Designing a minibinder against the bacterial ribosomal silencing factor RsfS

Target, RsfS: MTSDELVKKIADLALDKKAKQITILNLKEIIDYADYFILMTGESSLQIKAISDHIEDELAKQGIKAYSKEGYDYLRWVLLDYVDVVVHIFNHETREFYGIERLYADAKMELITEEEL

Starting binder: MKKLREMLEELLNEIKGEKMAFVKNAGSVLQQALRIVKRIEKTGISTKEDMEKIRLYLEGAIAILEVAKEVNDREKAEKFLKKAREIFEEFLKN

This is the structural model for those sequences.
């Protein structure tokens, strides 16, 4: 699975668990160690756990395992490192405080929006 | 600029071998600072915007390393944090 396909799959999985503010940063030509960051917000610790678990469980069914998982014990900023794609799952306060988007302002940004019914 | 570049390259080499995702994340931010520092060293030209970006990246990397200290191997993260702070202090001399 390419990094382009992987980041799109992760966005879909995040939507399954109602993650908010899903934002893809294209880091090709910006940094060397990843192609994409995908940022998202969970509105509670339980939702952050659910999003993290869902992404991991569904990708594992396809033989895709994270290289590392960090912040999971605290559920305020969880990193899932899939090498070419790095998943950032924040609570709202932590996302506002660190302002990760500002650190990568030169990257192309894609916002993933939900379909309204 | 030469000393700042050398310090950044040294820290980034150490981070390159690390598996800690938060540390690698800080490294990606430091890499952006290094790119600007290298350009300034090569051209001899810096802008106010360049210096503000370097400051932003160094402060951001330090903040991420503070998170790494809390959620990872504290002693190892503190080692990187100390080096990042030394780089910030060197930056302030410019």
């Amino acid at each position: 699975m390419t990094s382009d396909e992987l980041v799109k799959k992760i966005a879909d999985l995040a939507l399954d668990k109602k993650a908010k503010q899903i934002t893809i940063l294209n880091l090709k030509e910006i940094i060397d160690y990843a192609d994409y960051f995908i940022l998202m917000t969970g509105e509670s610790s339980l939702q952050i756990k659910a999003i993290s678990d869902h992404i991991e469980d569904e990708l594992a069914k396809q033989g895709i395992k994270a290289y590392s998982k960090e912040g999971y014990d605290y559920l305020r900023w969880v990193l899932l490192d899939y090498v070419d794609v790095v998943v950032h799952i924040f609570n709202h306060e932590t996302r506002e405080f660190y302002g990760i988007e500002r650190l990568y302002a030169d990257a192309k940004m894609e916002l993933i929006t939900e379909e309204e019914l | 600029m030469k000393k700042l570049r050398e310090m950044l390259e040294e820290l980034l080499n150490e981070i390159k071998g690390e598996k800690m995702a938060f540390v690698k994340n800080a490294g990606s931010v430091l890499q952006q600072a290094l790119r600007i520092v290298k350009r300034i060293e090569k051209t001899g030209i810096s802008t106010k915007e360049d210096m503000e970006k370097i400051r932003l990246y160094l402060e951001g990397a330090i903040a991420i390393l503070e998170v790494a200290k809390e959620v990872n191997d504290r002693e190892k993260a503190e080692k990187f944090l100390k080096k990042a702070r030394e780089i910030f202090e060197e930056f302030l001399k410019n």

Every structure here is a computed model of binder and target, and every binding outcome is a prediction rather than a measurement.

1. Q: With the starting binder as the reference, what do F22Y, A63R and E70F do together? A: Computed binding goes down, so they are dropped. Binder Tyr22 keeps the phenylalanine's contacts with target Glu70, Trp77 and Leu79 and adds a hydrogen bond to the Trp77 backbone. Binder position 63 still rests against target Tyr98, and position 70 still only grazes target Tyr74. The contacts do not explain the decline.

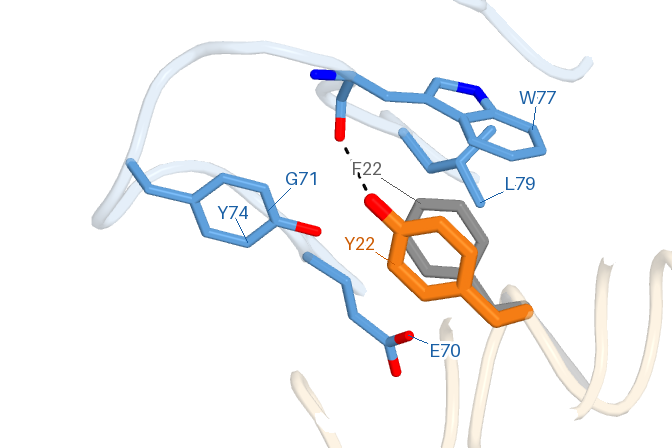
F22Y, with the old side chain in gray, the new one in orange, and target residues including Glu70, Trp77 and Leu79 in blue. These views use one predicted model apiece and draw its polar contacts as dashes; a bond that most other predictions lack is treated as absent in the text.

2. Q: How does a variant with K19Y, N25I and Q32E fare? A: Its predicted affinity is lower, and the reference stays. Binder Tyr19 still meets target Tyr67, while Ile25 trades a hydrogen bond to target Tyr104 for packing against Tyr33 and Leu79. Binder Glu32 loses the glutamine's close packing and its bond to the target's Leu103 backbone. That may be the cost, since a carboxylate cannot donate a hydrogen bond, but no mutation is isolated.

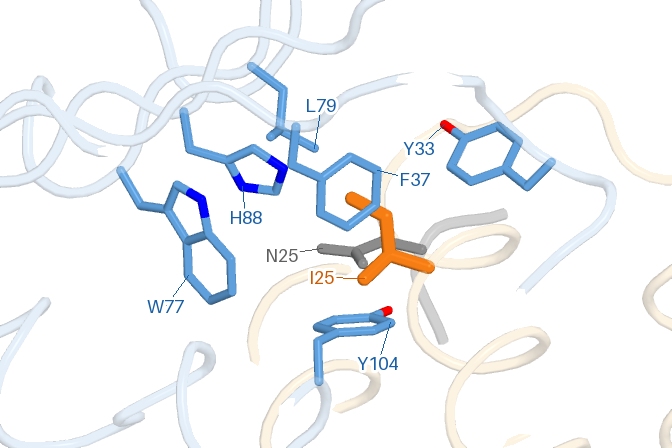
N25I among target Tyr33, Phe37, Leu79 and Tyr104.

3. Q: What happens with K24E and I64W? A: The predicted effect is strongly negative, and neither is kept. In the reference, binder Lys24 lies against target Tyr33 and forms a salt bridge with Asp81, while binder Ile64 brushes target Trp77, Ile100 and Leu103. The variant cannot be placed reliably on the target, so charge repulsion from the glutamate and crowding by the tryptophan are only plausible explanations.

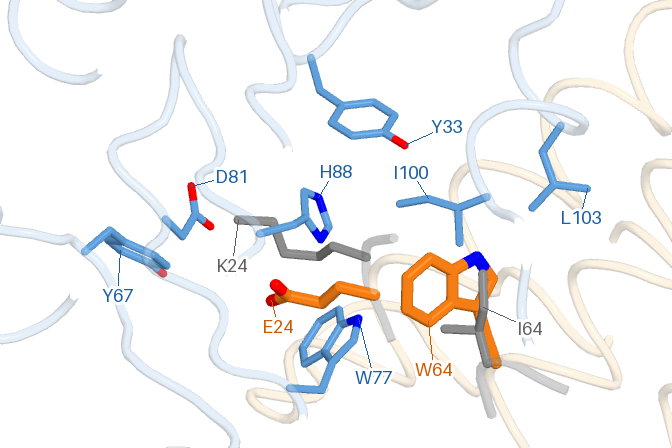
I64W and K24E, with target Tyr33, Trp77, Asp81, Ile100 and Leu103.

4. Q: What about F22Y paired with E70D? A: This variant is inferior by the score and is set aside. Binder Tyr22 again bonds to the target's Trp77 backbone, and binder Asp70, like the glutamate, hardly reaches target Tyr74. Both variants containing Tyr22 decline, so burying its hydroxyl may cost more than the bond returns, although F22Y is never tested alone.

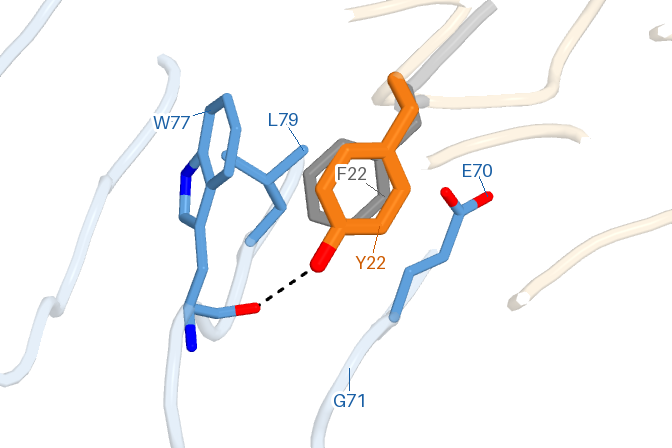
F22Y beside target Glu70, Gly71, Trp77 and Leu79.

5. Q: What does V71D do on its own? A: It is expected to hurt, so valine stays. Val71, on the binder's third helix, packs against target Gly71 and Tyr74. Aspartate gives up those contacts and sits close to target Glu70. Lost nonpolar packing and repulsion between two negative charges probably account for the result.

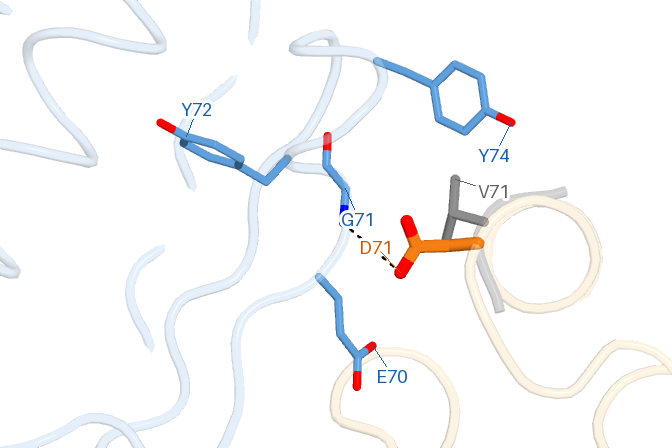
V71D near target Glu70, Gly71 and Tyr74.

6. Q: What does N25L do on its own? A: Computed binding goes up, and this variant becomes the reference. Asn25, on the binder's second helix, hydrogen-bonds to target Tyr104. Leucine gives up that bond and settles against target Phe37, Trp77 and His88. This ring-lined patch appears to reward a nonpolar side chain more than a polar link at its edge.

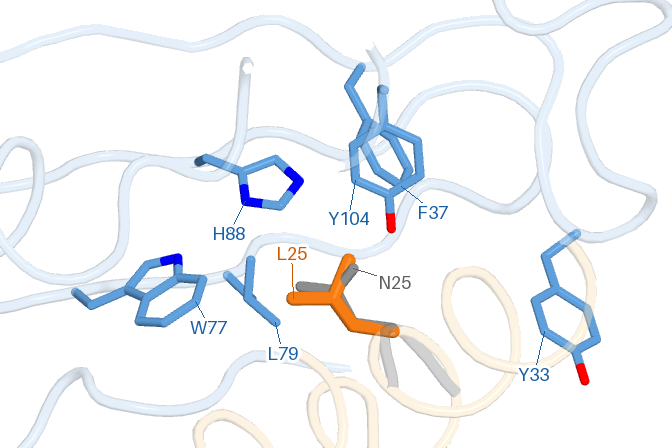
N25L among target Phe37, Trp77, His88 and Tyr104.

7. Q: How do L25Y, Q32M and Y57Q compare with the new reference? A: Predicted affinity is far lower, and they are discarded. Binder Tyr25 keeps the leucine's partners and also reaches target Ile100 and Tyr104. However, binder Met32 loses the bond to the target's Leu103 backbone, and binder positions 56 and 57 stop packing against that leucine. A looser hold there, or an oversized ring at position 25, could outweigh the added contacts.

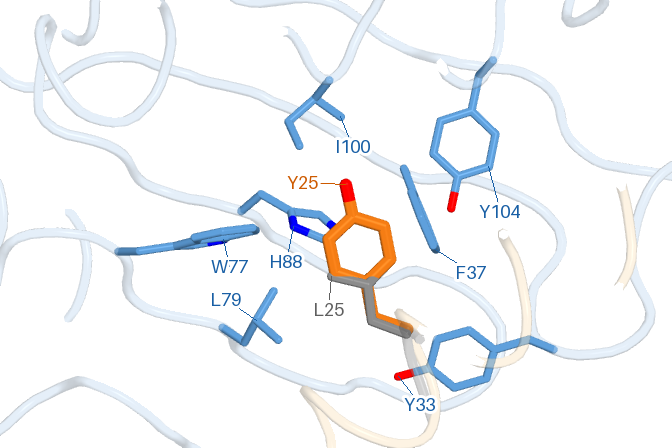
L25Y with target Phe37, Trp77, His88, Ile100 and Tyr104.

8. Q: What follows from A21F with K53L? A: Computed binding goes down sharply, leaving the reference unchanged. Binder Phe21 spreads beyond target Leu79 onto Tyr33, Asp81 and Val86, while binder position 53 loses a faint contact with target Asp106. Elsewhere, binder Lys19 leaves target Tyr67, and binder Gln31 loses its hydrogen bonds to target Asp32. The bulky ring may shift the second helix, though K53L could contribute too.

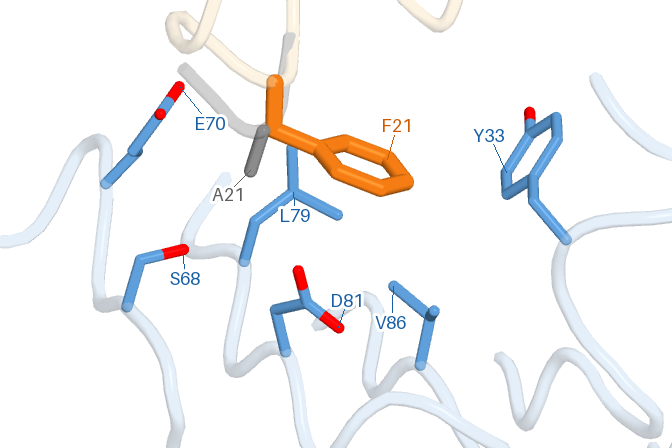
A21F beside target Tyr33, Glu70, Leu79, Asp81 and Val86.

9. Q: What is the effect of R35S, Y57F and N72G? A: Predicted affinity is about the same, and the reference stays. Binder Ser35 loses the hydrogen bond to the target's Ile30 backbone, and binder Gly72 loses the one to target Glu70. Binder Phe57 covers target Leu103 as tyrosine does. Those polar links and the tyrosine hydroxyl seem dispensable, unless gains and losses cancel.

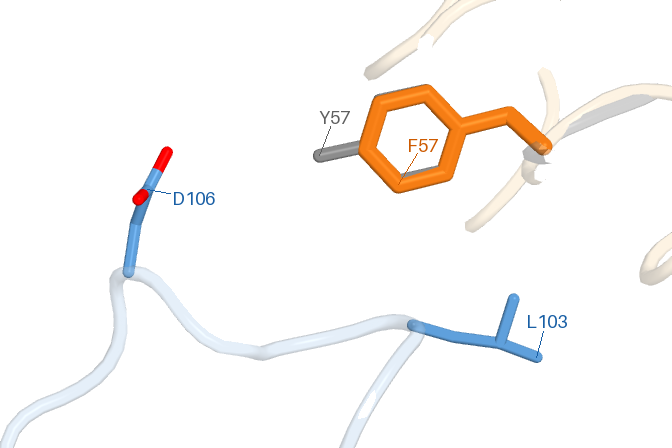
Y57F next to target Leu103 and Asp106.

10. Q: How does I15L, in the binder's first helix, turn out? A: The predicted effect is neutral, and it is not adopted. Binder Ile15 only skims target Tyr33, and leucine makes no lasting target contact. Binder Leu25 picks up packing against that tyrosine without evident benefit. A conservative swap at the fringe probably changes too little to matter.

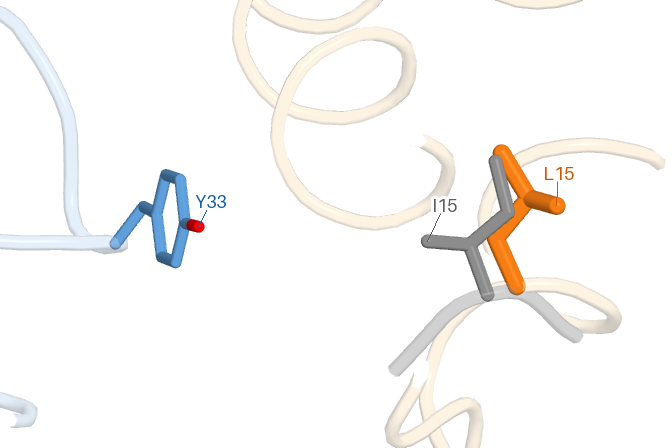
I15L with target Tyr33.

11. Q: What do R35K and Y57L do together? A: The pair is superior by the score and joins N25L in the reference. Binder Lys35 loses the arginine's bond to the target's Ile30 backbone and just brushes Glu29. Binder Leu57 keeps the contact with target Leu103, and binder Leu25 gains one with target Tyr33. Leucine against leucine may fit better, but the contacts do not clearly explain the gain or show which mutation provides it.

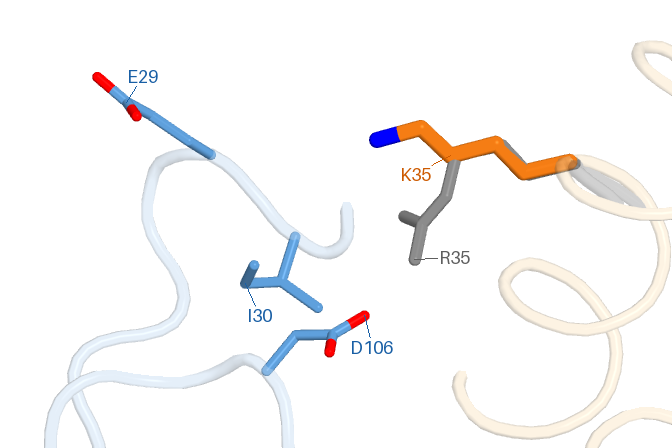
R35K with target Glu29, Ile30 and Asp106.

12. Q: How does a variant carrying F22M, L25P and Q31R fare? A: It is far inferior by the score and is dropped. In the reference, binder Phe22 and Leu25 both pack around target Trp77, and binder Gln31 hydrogen-bonds to target Asp32. The variant yields no trustworthy bound arrangement, so its contacts are unknown. Proline lacks the backbone hydrogen a helix needs and may distort the second helix, although all three mutations alter interface residues.

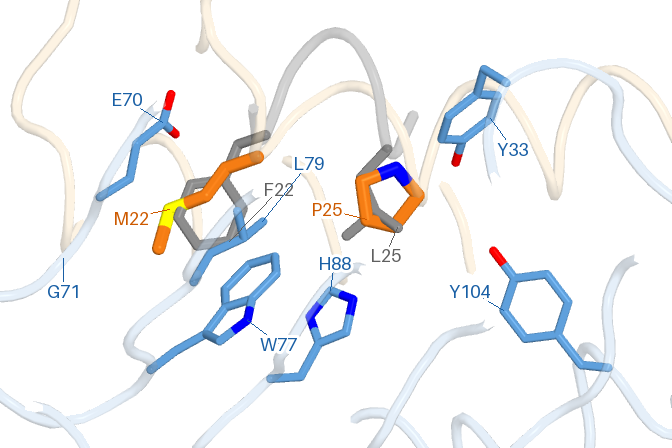
L25P and F22M, with target Tyr33, Glu70, Trp77, Leu79 and His88.

13. Q: What happens with R55K? A: Computed binding holds about level, and arginine stays. Position 55 is on the binder's third helix, but neither side chain engages the target steadily, and the positive charge is preserved. Binder Lys24 and Leu25 lose their packing against target Tyr33, which suggests that those particular contacts count for little.

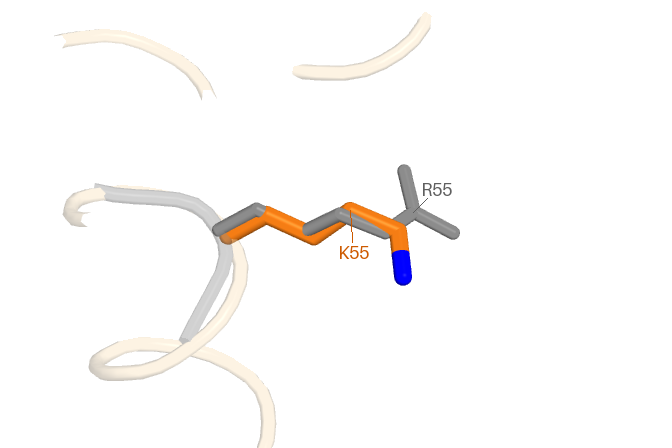
R55K, with no target residue near enough to be drawn.

14. Q: What comes of L25Q with L56M? A: The predicted effect is negative, so both leucines remain. Binder Met56 keeps the contacts with target Arg102 and Leu103. Binder Gln25 still touches target Phe37 and hydrogen-bonds to His88 and Tyr104, but no longer packs against Tyr33, Trp77 or His88. Together with N25L, this suggests that hydrogen bonds are a poor exchange for nonpolar packing here, though M56 is not tested separately.

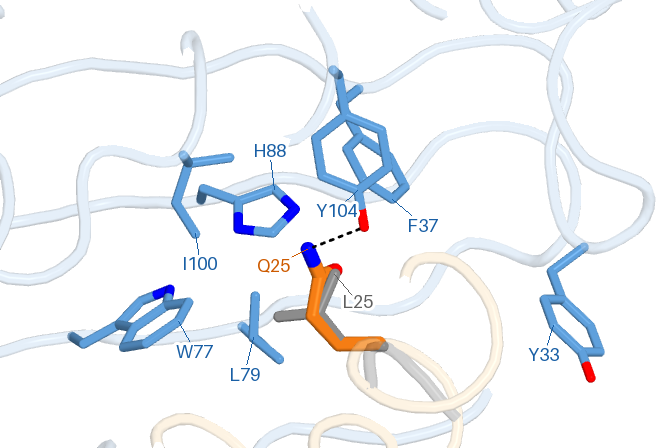
L25Q among target Tyr33, Phe37, Trp77, His88 and Tyr104.

15. Q: What is the effect of L4V? A: It is expected neither to help nor to hurt, and is left out. Position 4 lies on the binder's first helix, where neither leucine nor the smaller valine has a stable target partner. Binder Leu25 slips off target Tyr33 and binder Leu56 off target Arg102, apparently at little cost.

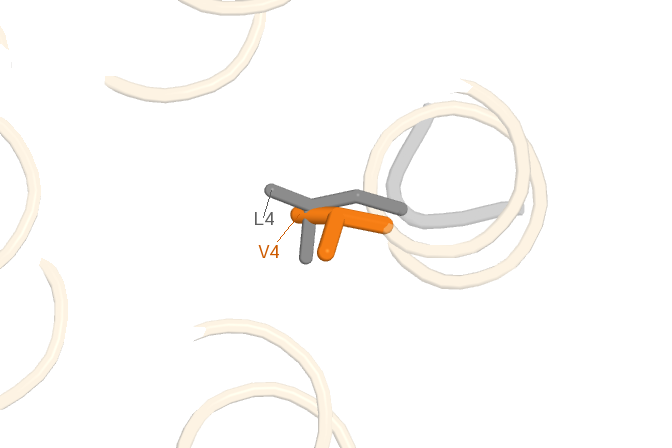
L4V, with no target residue close enough to show.

16. Q: How does I62M compare with the reference? A: The two are about equal by the score, so isoleucine stays. Position 62 is on the binder's third helix, next to Ala63, which touches target Tyr98. Neither isoleucine nor methionine makes a persistent target contact itself, which probably explains why this nonpolar swap is tolerated.

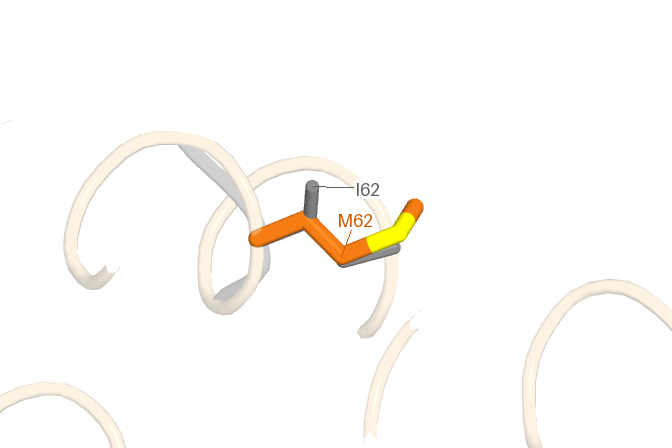
I62M, with no target residue within drawing range.

17. Q: What do E41N, K53R and V67Y do together? A: Predicted affinity is higher, and all three enter the reference. Binder Tyr67 keeps the valine's packing against target Trp77 and Tyr98 and adds a hydrogen bond to the Trp77 backbone. Binder Arg53 exchanges a salt bridge with target Asp106 for bonds to the backbone of Arg102 and Leu103. Binder position 41 stays out of contact, so the other two mutations are likelier contributors, but neither is isolated.

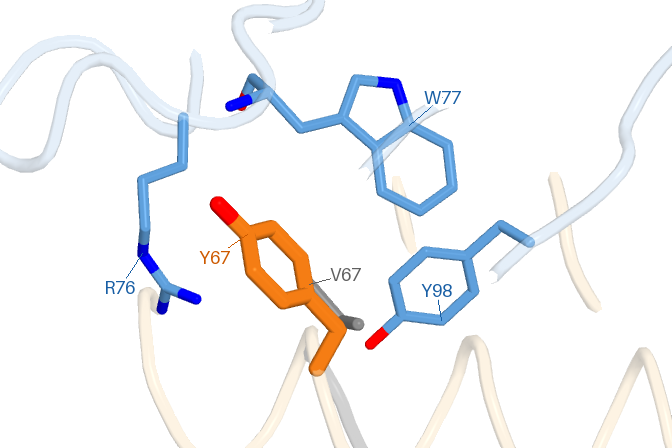
V67Y beside target Arg76, Trp77 and Tyr98.

18. Q: What happens with R39K, S46A and N72G? A: Computed binding is essentially unchanged, and the reference stands. Binder positions 39 and 46 have no steady target partner before or after. Binder Gly72 again gives up the bond to target Glu70, and binder Tyr67 loses its bond to the target's Trp77 backbone. This cautions against crediting that backbone bond alone for the previous gain.

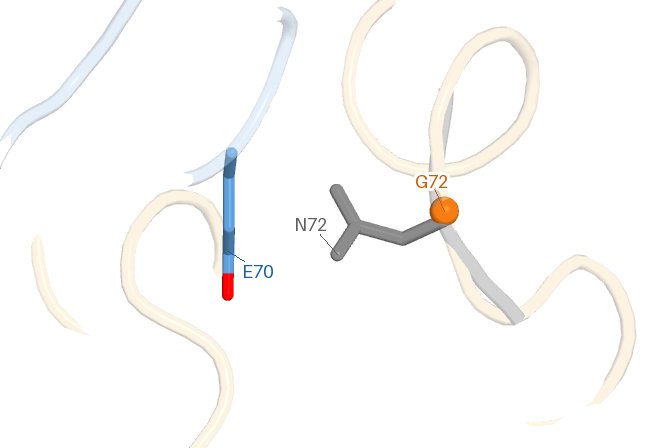
N72G near target Glu70.

The best design overall is variant 17, which carries N25L, R35K, E41N, K53R, Y57L and V67Y. Its predicted affinity is far higher than the starting binder's, and its interface is modeled with confidence.

Final binder: MKKLREMLEELLNEIKGEKMAFVKLAGSVLQQALKIVKRINKTGISTKEDMERIRLLLEGAIAILEYAKEVNDREKAEKFLKKAREIFEEFLKN

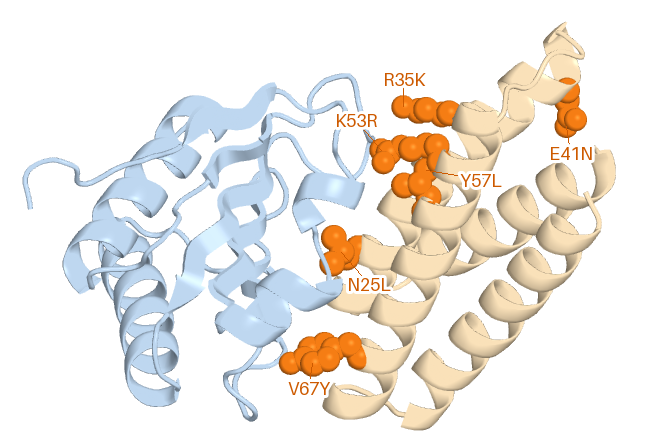
The whole final complex, with the target in pale blue, the binder in pale orange and the side chains that differ from the start as orange spheres.

What does RsfS want from a binder? The predictions favor nonpolar packing from the binder's second and third helices. The clearest preference is for leucine at binder position 25, against target Phe37, Trp77 and His88. Around it, the best design retains a small Ala21 and an aromatic Phe22 against target Glu70 and Leu79, and a positive Lys24 opposite target Asp81. Binder Ser28, Gln31 and Gln32 supply hydrogen bonds to target Tyr104, Asp32 and the Leu103 backbone, respectively.

On the binder's third helix, the predictions favor a nonpolar Val71 against target Tyr74. With support only from combined mutations, they also favor Leu57 on target Leu103, Arg53 reaching the nearby target backbone, and Tyr67 against target Trp77 and Tyr98.

They argue against a negative charge at binder position 71. Less certainly, since other mutations accompany them, they disfavor acids at 24 and 32, large rings at 21 and 64, tyrosine at 22, and glutamine, tyrosine or proline at 25. Extra contacts or hydrogen bonds alone are no assurance of higher predicted affinity.